# Fitting a nanobody to pyridoxamine 5'-phosphate oxidase

How can one small binder match a surface that is greasy, acidic and basic in different places? This site on Streptomyces pyridoxamine 5'-phosphate oxidase combines a helix bearing leucines and glutamines, a strand leading into an acidic turn, and a stretch containing two arginines. Every structure here is computed, and every effect on binding is a model's judgment of the interface rather than a measurement.

Target sequence: MYANDGFRELDRQECLQLLAKVPVGRIVHTRQALPAVLPVNFALDGDGTVLLRTSAASELVRAIHGSVVAFEADQVDPDTQSGWSVVVTGAATVVTDAAEHERLVRTGPRSWAPAPHEVFVRIAPELVTGRELVGGRSLYGLTP

Starting nanobody: EVQLVESGGGLVQAGGSLRLSCVASGIDIEDRWMAWYRQPPGNERDWVATIGGGITDYADSVKGRFTVSRDNAKNTLYLQMNSLEPEDTATYYCWDQNSVIWGQGTLVTVSS

Residues are numbered sequentially along each chain, without an antibody numbering scheme. Mutations are always in the binder. Each design is compared with the template, meaning the best design so far. The first template is the starting nanobody, which cannot be placed reliably on the target.

## The CDR loops

Can I order I55V without worrying about losing binding?

Prediction: No, binding likely drops. Valine shortens this CDR2 side chain by one carbon. Neither version has a trustworthy modelled complex, so contacts cannot explain the loss. Ile55 stays.

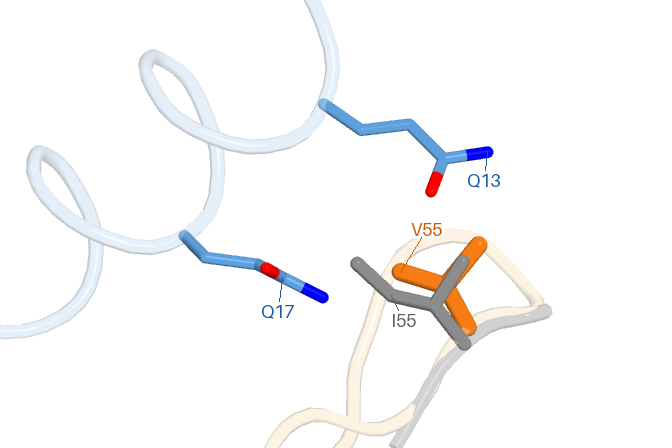
I55V beside target Gln13 and Gln17, with the old side chain gray, the new one orange and target residues blue. Throughout, dashed lines are the polar contacts of just the one model drawn; a bond that most other predictions lack is treated as absent in the text.

Would Q97A+N98T+V100Q bind the target less well than the template?

Prediction: Yes, it is expected to bind less well. CDR3 loses two amide side chains and gains one in place of a valine. The binder's placement remains uncertain, and no single mutation can be blamed. None is kept.

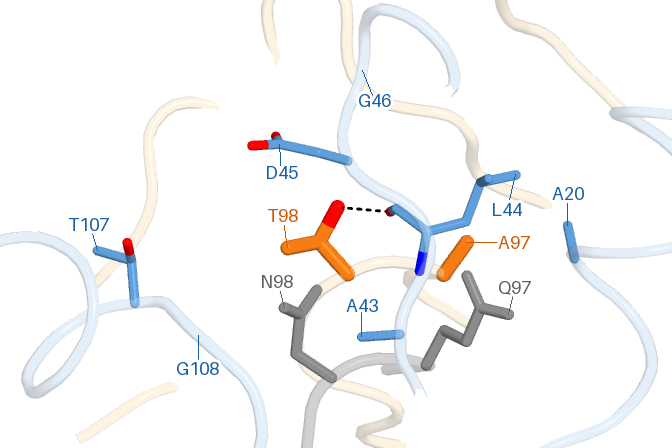
N98T and Q97A with target Ala20, Ala43 to Gly46, Thr107 and Gly108.

In which direction does D31K+N98A+S99G move binding?

Prediction: Upward, with better computed binding, and this becomes the template. A credible complex now appears. In CDR1, Lys31 forms a backbone-to-backbone hydrogen bond with target Gly46. In CDR3, Ala98 grazes target Ala43 and Gly108 to Arg110, while Gly99 brushes target Arg110. Removing a negative charge near the acidic turn may help, as may slimming CDR3, but these effects are not separated.

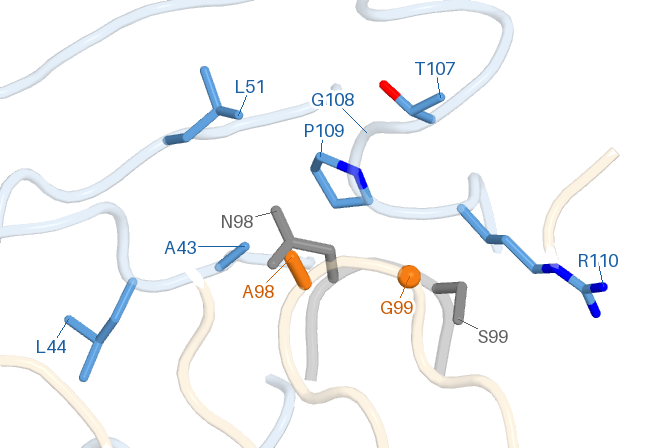
N98A and S99G with target Ala43, Leu44, Leu51 and Thr107 to Arg110.

## Around the acidic turn and the arginine loop

Should I prioritize R32N+W33E when choosing which binders to make?

Prediction: No, predicted binding falls sharply. In the template's CDR1, Arg32 hydrogen-bonds to the backbone of target Thr107. Binder Trp33 rests against target Leu16, Ala20 and Leu44 and bonds to the Gly46 backbone. The variant has no reliable placement and is dropped. Glutamate probably suits that hydrophobic patch poorly, although losing the arginine may also matter.

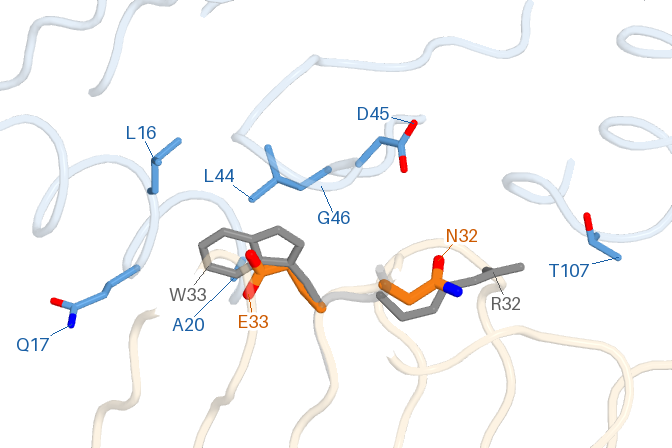
W33E and R32N laid onto the template's pose, near target Leu16, Ala20, Leu44, Gly46 and Thr107.

Can I order G26L+G53S+G99E without risking binding?

Prediction: No, a large loss is likely. These glycines, one in each CDR, lightly touch target Thr107, Gly46 and Arg110, respectively. With all three replaced, the binder no longer docks convincingly. Added side chains may crowd the interface or restrict backbone shapes that glycine allows. The glycines stay.

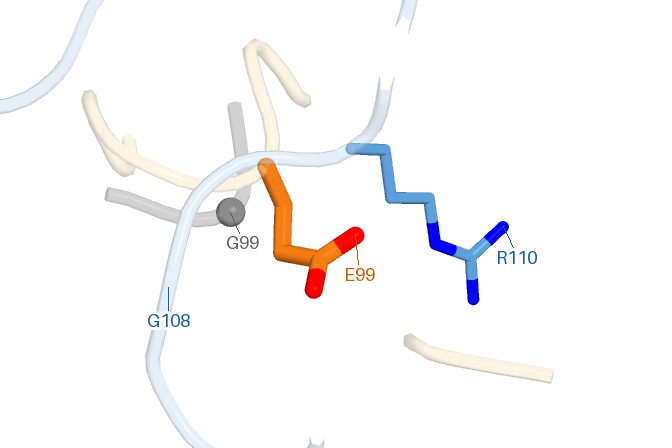
G99E beside target Gly108 and Arg110.

Would V100L bind less well than the template?

Prediction: No, it is predicted to bind better, and it is carried forward. Val100 in CDR3 lies against target Pro23. Leucine keeps that contact and also reaches target Arg110, whose long side chain offers a hydrocarbon stretch for packing. That extra reach plausibly explains the gain. Binder Trp33 also picks up contact with target Asp45.

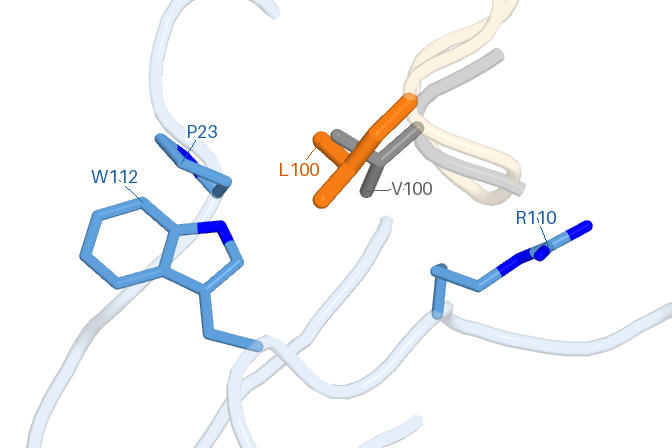
V100L with target Pro23, Arg110 and Trp112.

Which way does binding move with K31D+G99S?

Prediction: Steeply downward in the model, so the template stands. Both mutations restore starting residues. Binder Asp31 keeps the backbone bond to target Gly46, and Ser99 skims target Gly108 and Arg110 as glycine does. Binder Trp33 loses its packing against target Asp45. These modest changes hardly explain so large a drop. Repulsion from target Asp45 and Asp47, or strain in CDR3, could contribute.

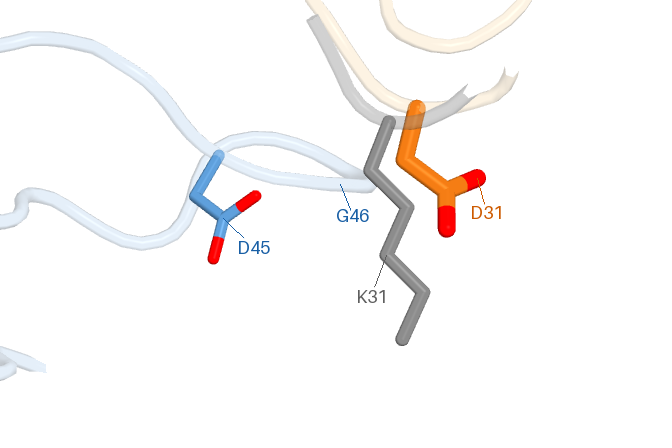
K31D beside target Asp45 and Gly46.

## The helix face and the proline patch

Does D57F deserve priority among binders to make?

Prediction: Yes, computed binding rises, and Phe57 joins the template. Asp57 in CDR2 contacts target Gln17, whereas the ring lies against both Gln13 and Gln17, a helical turn apart. Binder framework Trp47 also gains contact with target Gln17. In exchange, binder Ile55 leaves target Leu16 and Gln17, and binder Thr56 loses its backbone hydrogen bond to that glutamine. Aromatic coverage of the helix seems to outweigh these losses.

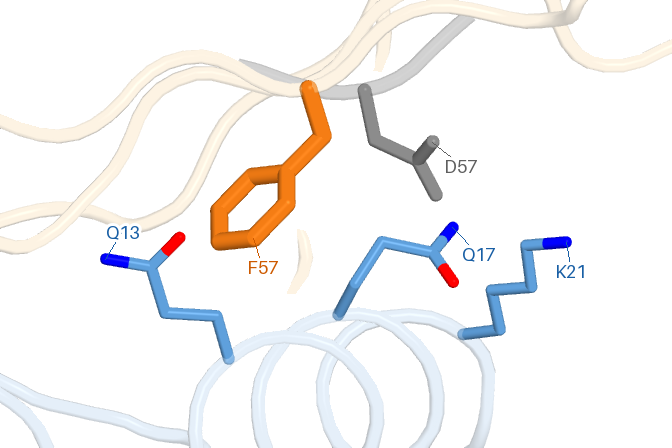
D57F with target Gln13, Gln17 and Lys21.

Can I order L100D and count on keeping binding?

Prediction: No, binding is expected to weaken. Binder Leu100 nestles against target Pro23 and Arg110, while aspartate only grazes target Arg110 and Trp112. No salt bridge appears despite the nearby arginine, suggesting that hydrophobic packing is worth more here than an opposite charge. Leucine stays.

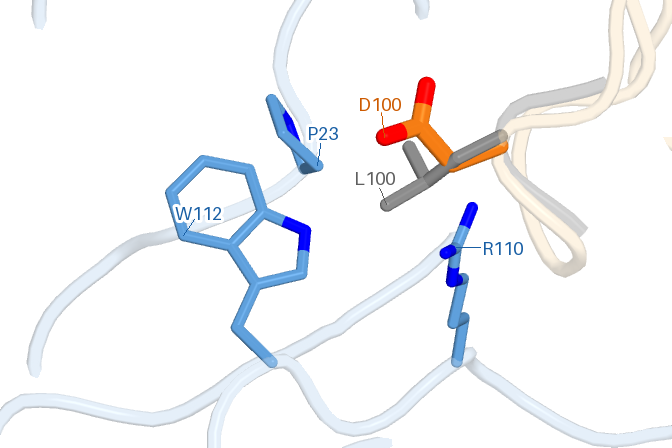
L100D with target Pro23, Arg110 and Trp112.

Would M34V+I55M be a weaker binder than the template?

Prediction: No, it is modelled as stronger, and both mutations are kept. In CDR2, Ile55 contacts target Gln13, and the longer, flexible methionine adds target Leu16. Position 34 in CDR1 makes no consistent target contact with either side chain. The added hydrophobic contact is a plausible cause, but an indirect effect of Val34 cannot be excluded.

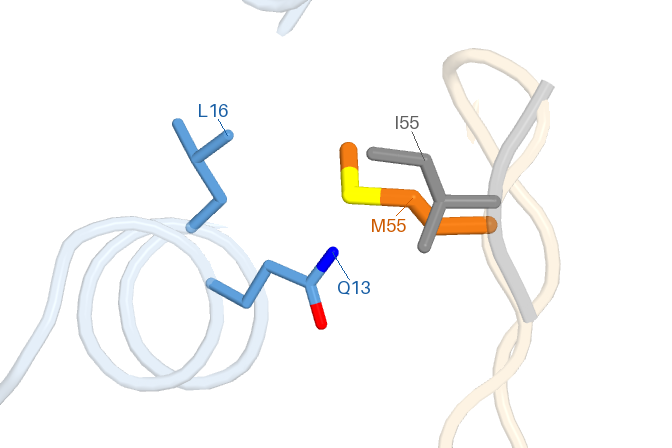
I55M beside target Gln13 and Leu16.

In which direction does G26I+F57Y shift binding?

Prediction: Neither, as computed binding is about the same. Binder Tyr57 preserves the ring's packing against target Gln13 and Gln17 and adds a hydrogen bond to Gln13. In CDR1, Ile26 loses glycine's faint contact with target Thr107. The new bond may merely replace one to water, or the mutations may offset each other. The template is unchanged.

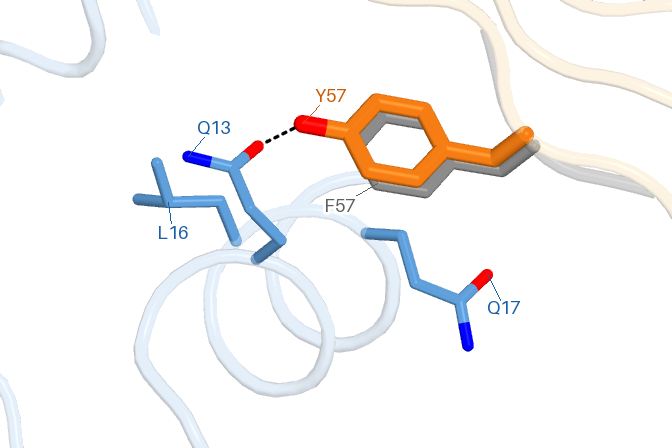
F57Y with target Gln13, Leu16 and Gln17.

## Along the target's exposed backbone

Should I put R32H+A98N high on my list?

Prediction: No, predicted binding falls, and neither mutation is kept. Binder His32 retains arginine's bond to the target Thr107 backbone and adds packing there. Binder Asn98 retains alanine's backbone bond to target Arg110 and presses against target Ala43, Gly108 and Pro109. Elsewhere, binder Leu100 gains target Trp112, while binder Trp33 loses target Asp45. The contacts do not readily explain the decline, though burying an unpaired amide could be costly.

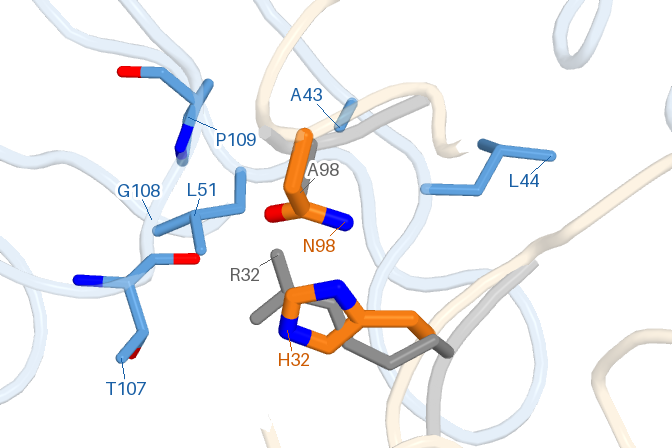
A98N and R32H with target Ala43, Leu44, Leu51 and Thr107 to Pro109.

Can I order K31T+W95Y without sacrificing binding?

Prediction: Yes, modelled binding holds about steady. Binder Thr31 makes the same backbone bond to target Gly46 as lysine, suggesting that a positive charge is unnecessary there. In CDR3, Trp95 leans on target Lys21, whereas Tyr95 only brushes target Ala20. With no clear gain, the template keeps Lys31 and Trp95.

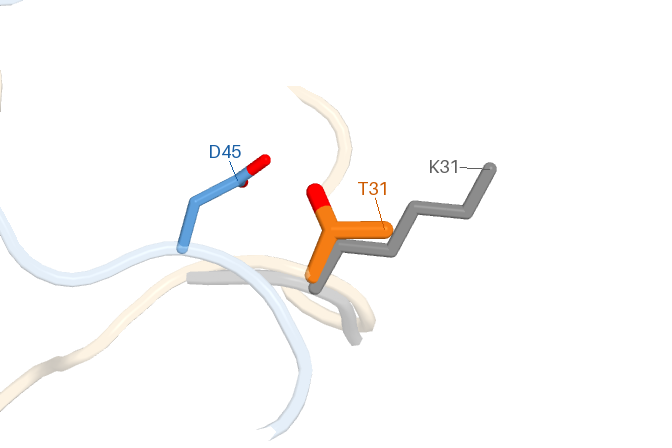
K31T beside target Asp45.

Would G52Y+G99L bind less well than the template?

Prediction: Yes, far less well in the model. Gly52 in CDR2 just reaches target Gly46, and Gly99 in CDR3 just reaches target Thr107 and Arg110. With bulky replacements, no dependable complex emerges. One or both positions probably lack room, so a light contact need not signal space to fill. Both glycines stay.

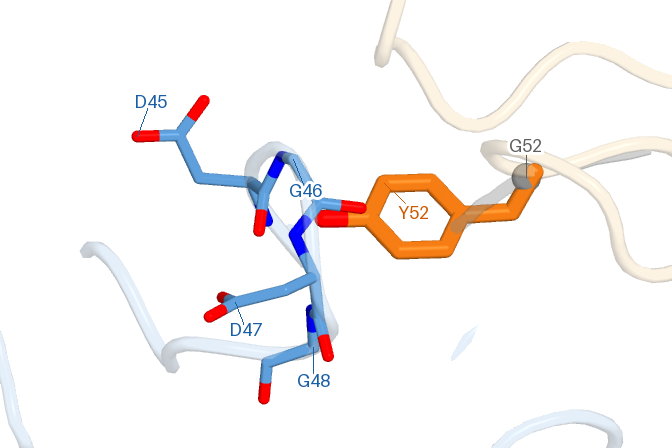
G52Y laid onto the template's pose, beside target Asp45 to Gly48.

Which way does F57D+Q97E+A98N take binding?

Prediction: Downward, with a large computed loss. In the template, binder Gln97 hydrogen-bonds to the backbones of target Leu19, Val22 and Leu44 while lying against Ala20 and Ala43. Binder Phe57 covers target Gln13 and Gln17, and binder Ala98 bonds to the target Arg110 backbone. The variant cannot be placed with confidence and is dropped. Charged glutamate cannot donate hydrogen bonds as glutamine does, but the other mutations may share the blame.

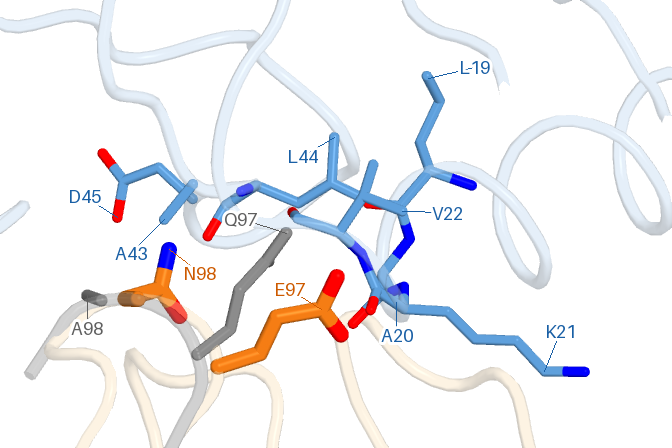
Q97E and A98N laid onto the template's pose, with target Leu19 to Val22 and Ala43 to Asp45.

Should I prioritize Q97K?

Prediction: No, predicted binding falls a long way. Binder Lys97 still contacts target Ala20 and Ala43 and adds Phe42, but of glutamine's hydrogen bonds it keeps only that to target Val22. Binder Trp33 also loses contact with target Asp45, and binder Gly53 loses its backbone bond to target Gly46. This spot apparently needs an amide, which can both donate and accept hydrogen bonds. Gln97 stays.

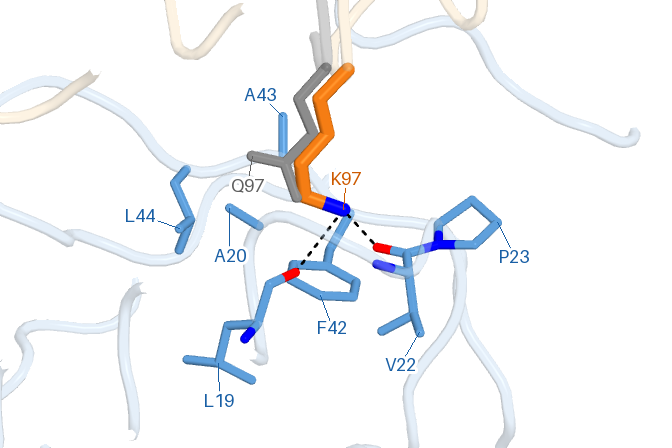
Q97K with target Leu19, Ala20, Val22, Pro23 and Phe42 to Leu44.

## The whole interface

The best design is D31K+M34V+I55M+D57F+N98A+S99G+V100L. It has a confidently modelled interface and is predicted to bind far better than the starting nanobody.

Final sequence: EVQLVESGGGLVQAGGSLRLSCVASGIDIEKRWVAWYRQPPGNERDWVATIGGGMTFYADSVKGRFTVSRDNAKNTLYLQMNSLEPEDTATYYCWDQAGLIWGQGTLVTVSS

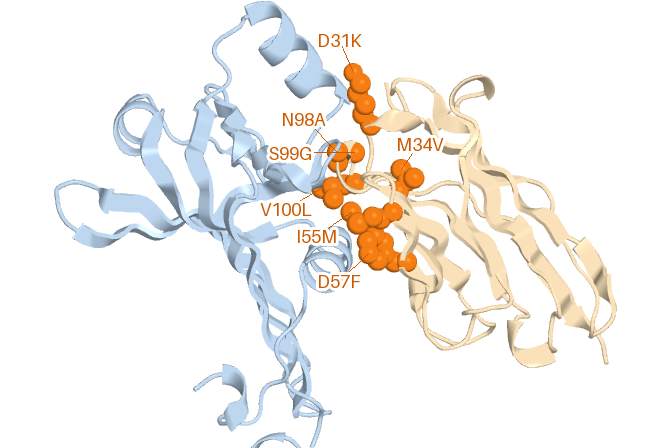
The final complex, with the target pale blue, the binder pale orange and side chains that differ from the start as orange spheres.

The predictions favor a binder that pairs hydrophobic packing with hydrogen bonds to the target's backbone. Binder Gln97 supplies a neutral amide linking target Leu19, Val22 and Leu44, and binder Trp33 supplies a large ring over target Leu16, Ala20 and Leu44. Binder Lys31 and Gly53 bond to target Gly46, while binder Arg32 and Ala98 bond to target Thr107 and Arg110, respectively.

Around these, the predictions favor an aromatic ring at binder position 57 against the helix, leucine at 100 against target Pro23 and Arg110, and methionine at 55, tested only alongside Val34. Binder Ile27, Trp47 and Trp95 add further packing.

They argue most directly against lysine at 97 and aspartate at 57 or 100. Designs with several mutations also suggest avoiding acidic residues at 31, 33 and 97, keeping alanine at 98, and preserving the glycines at 52, 53 and 99.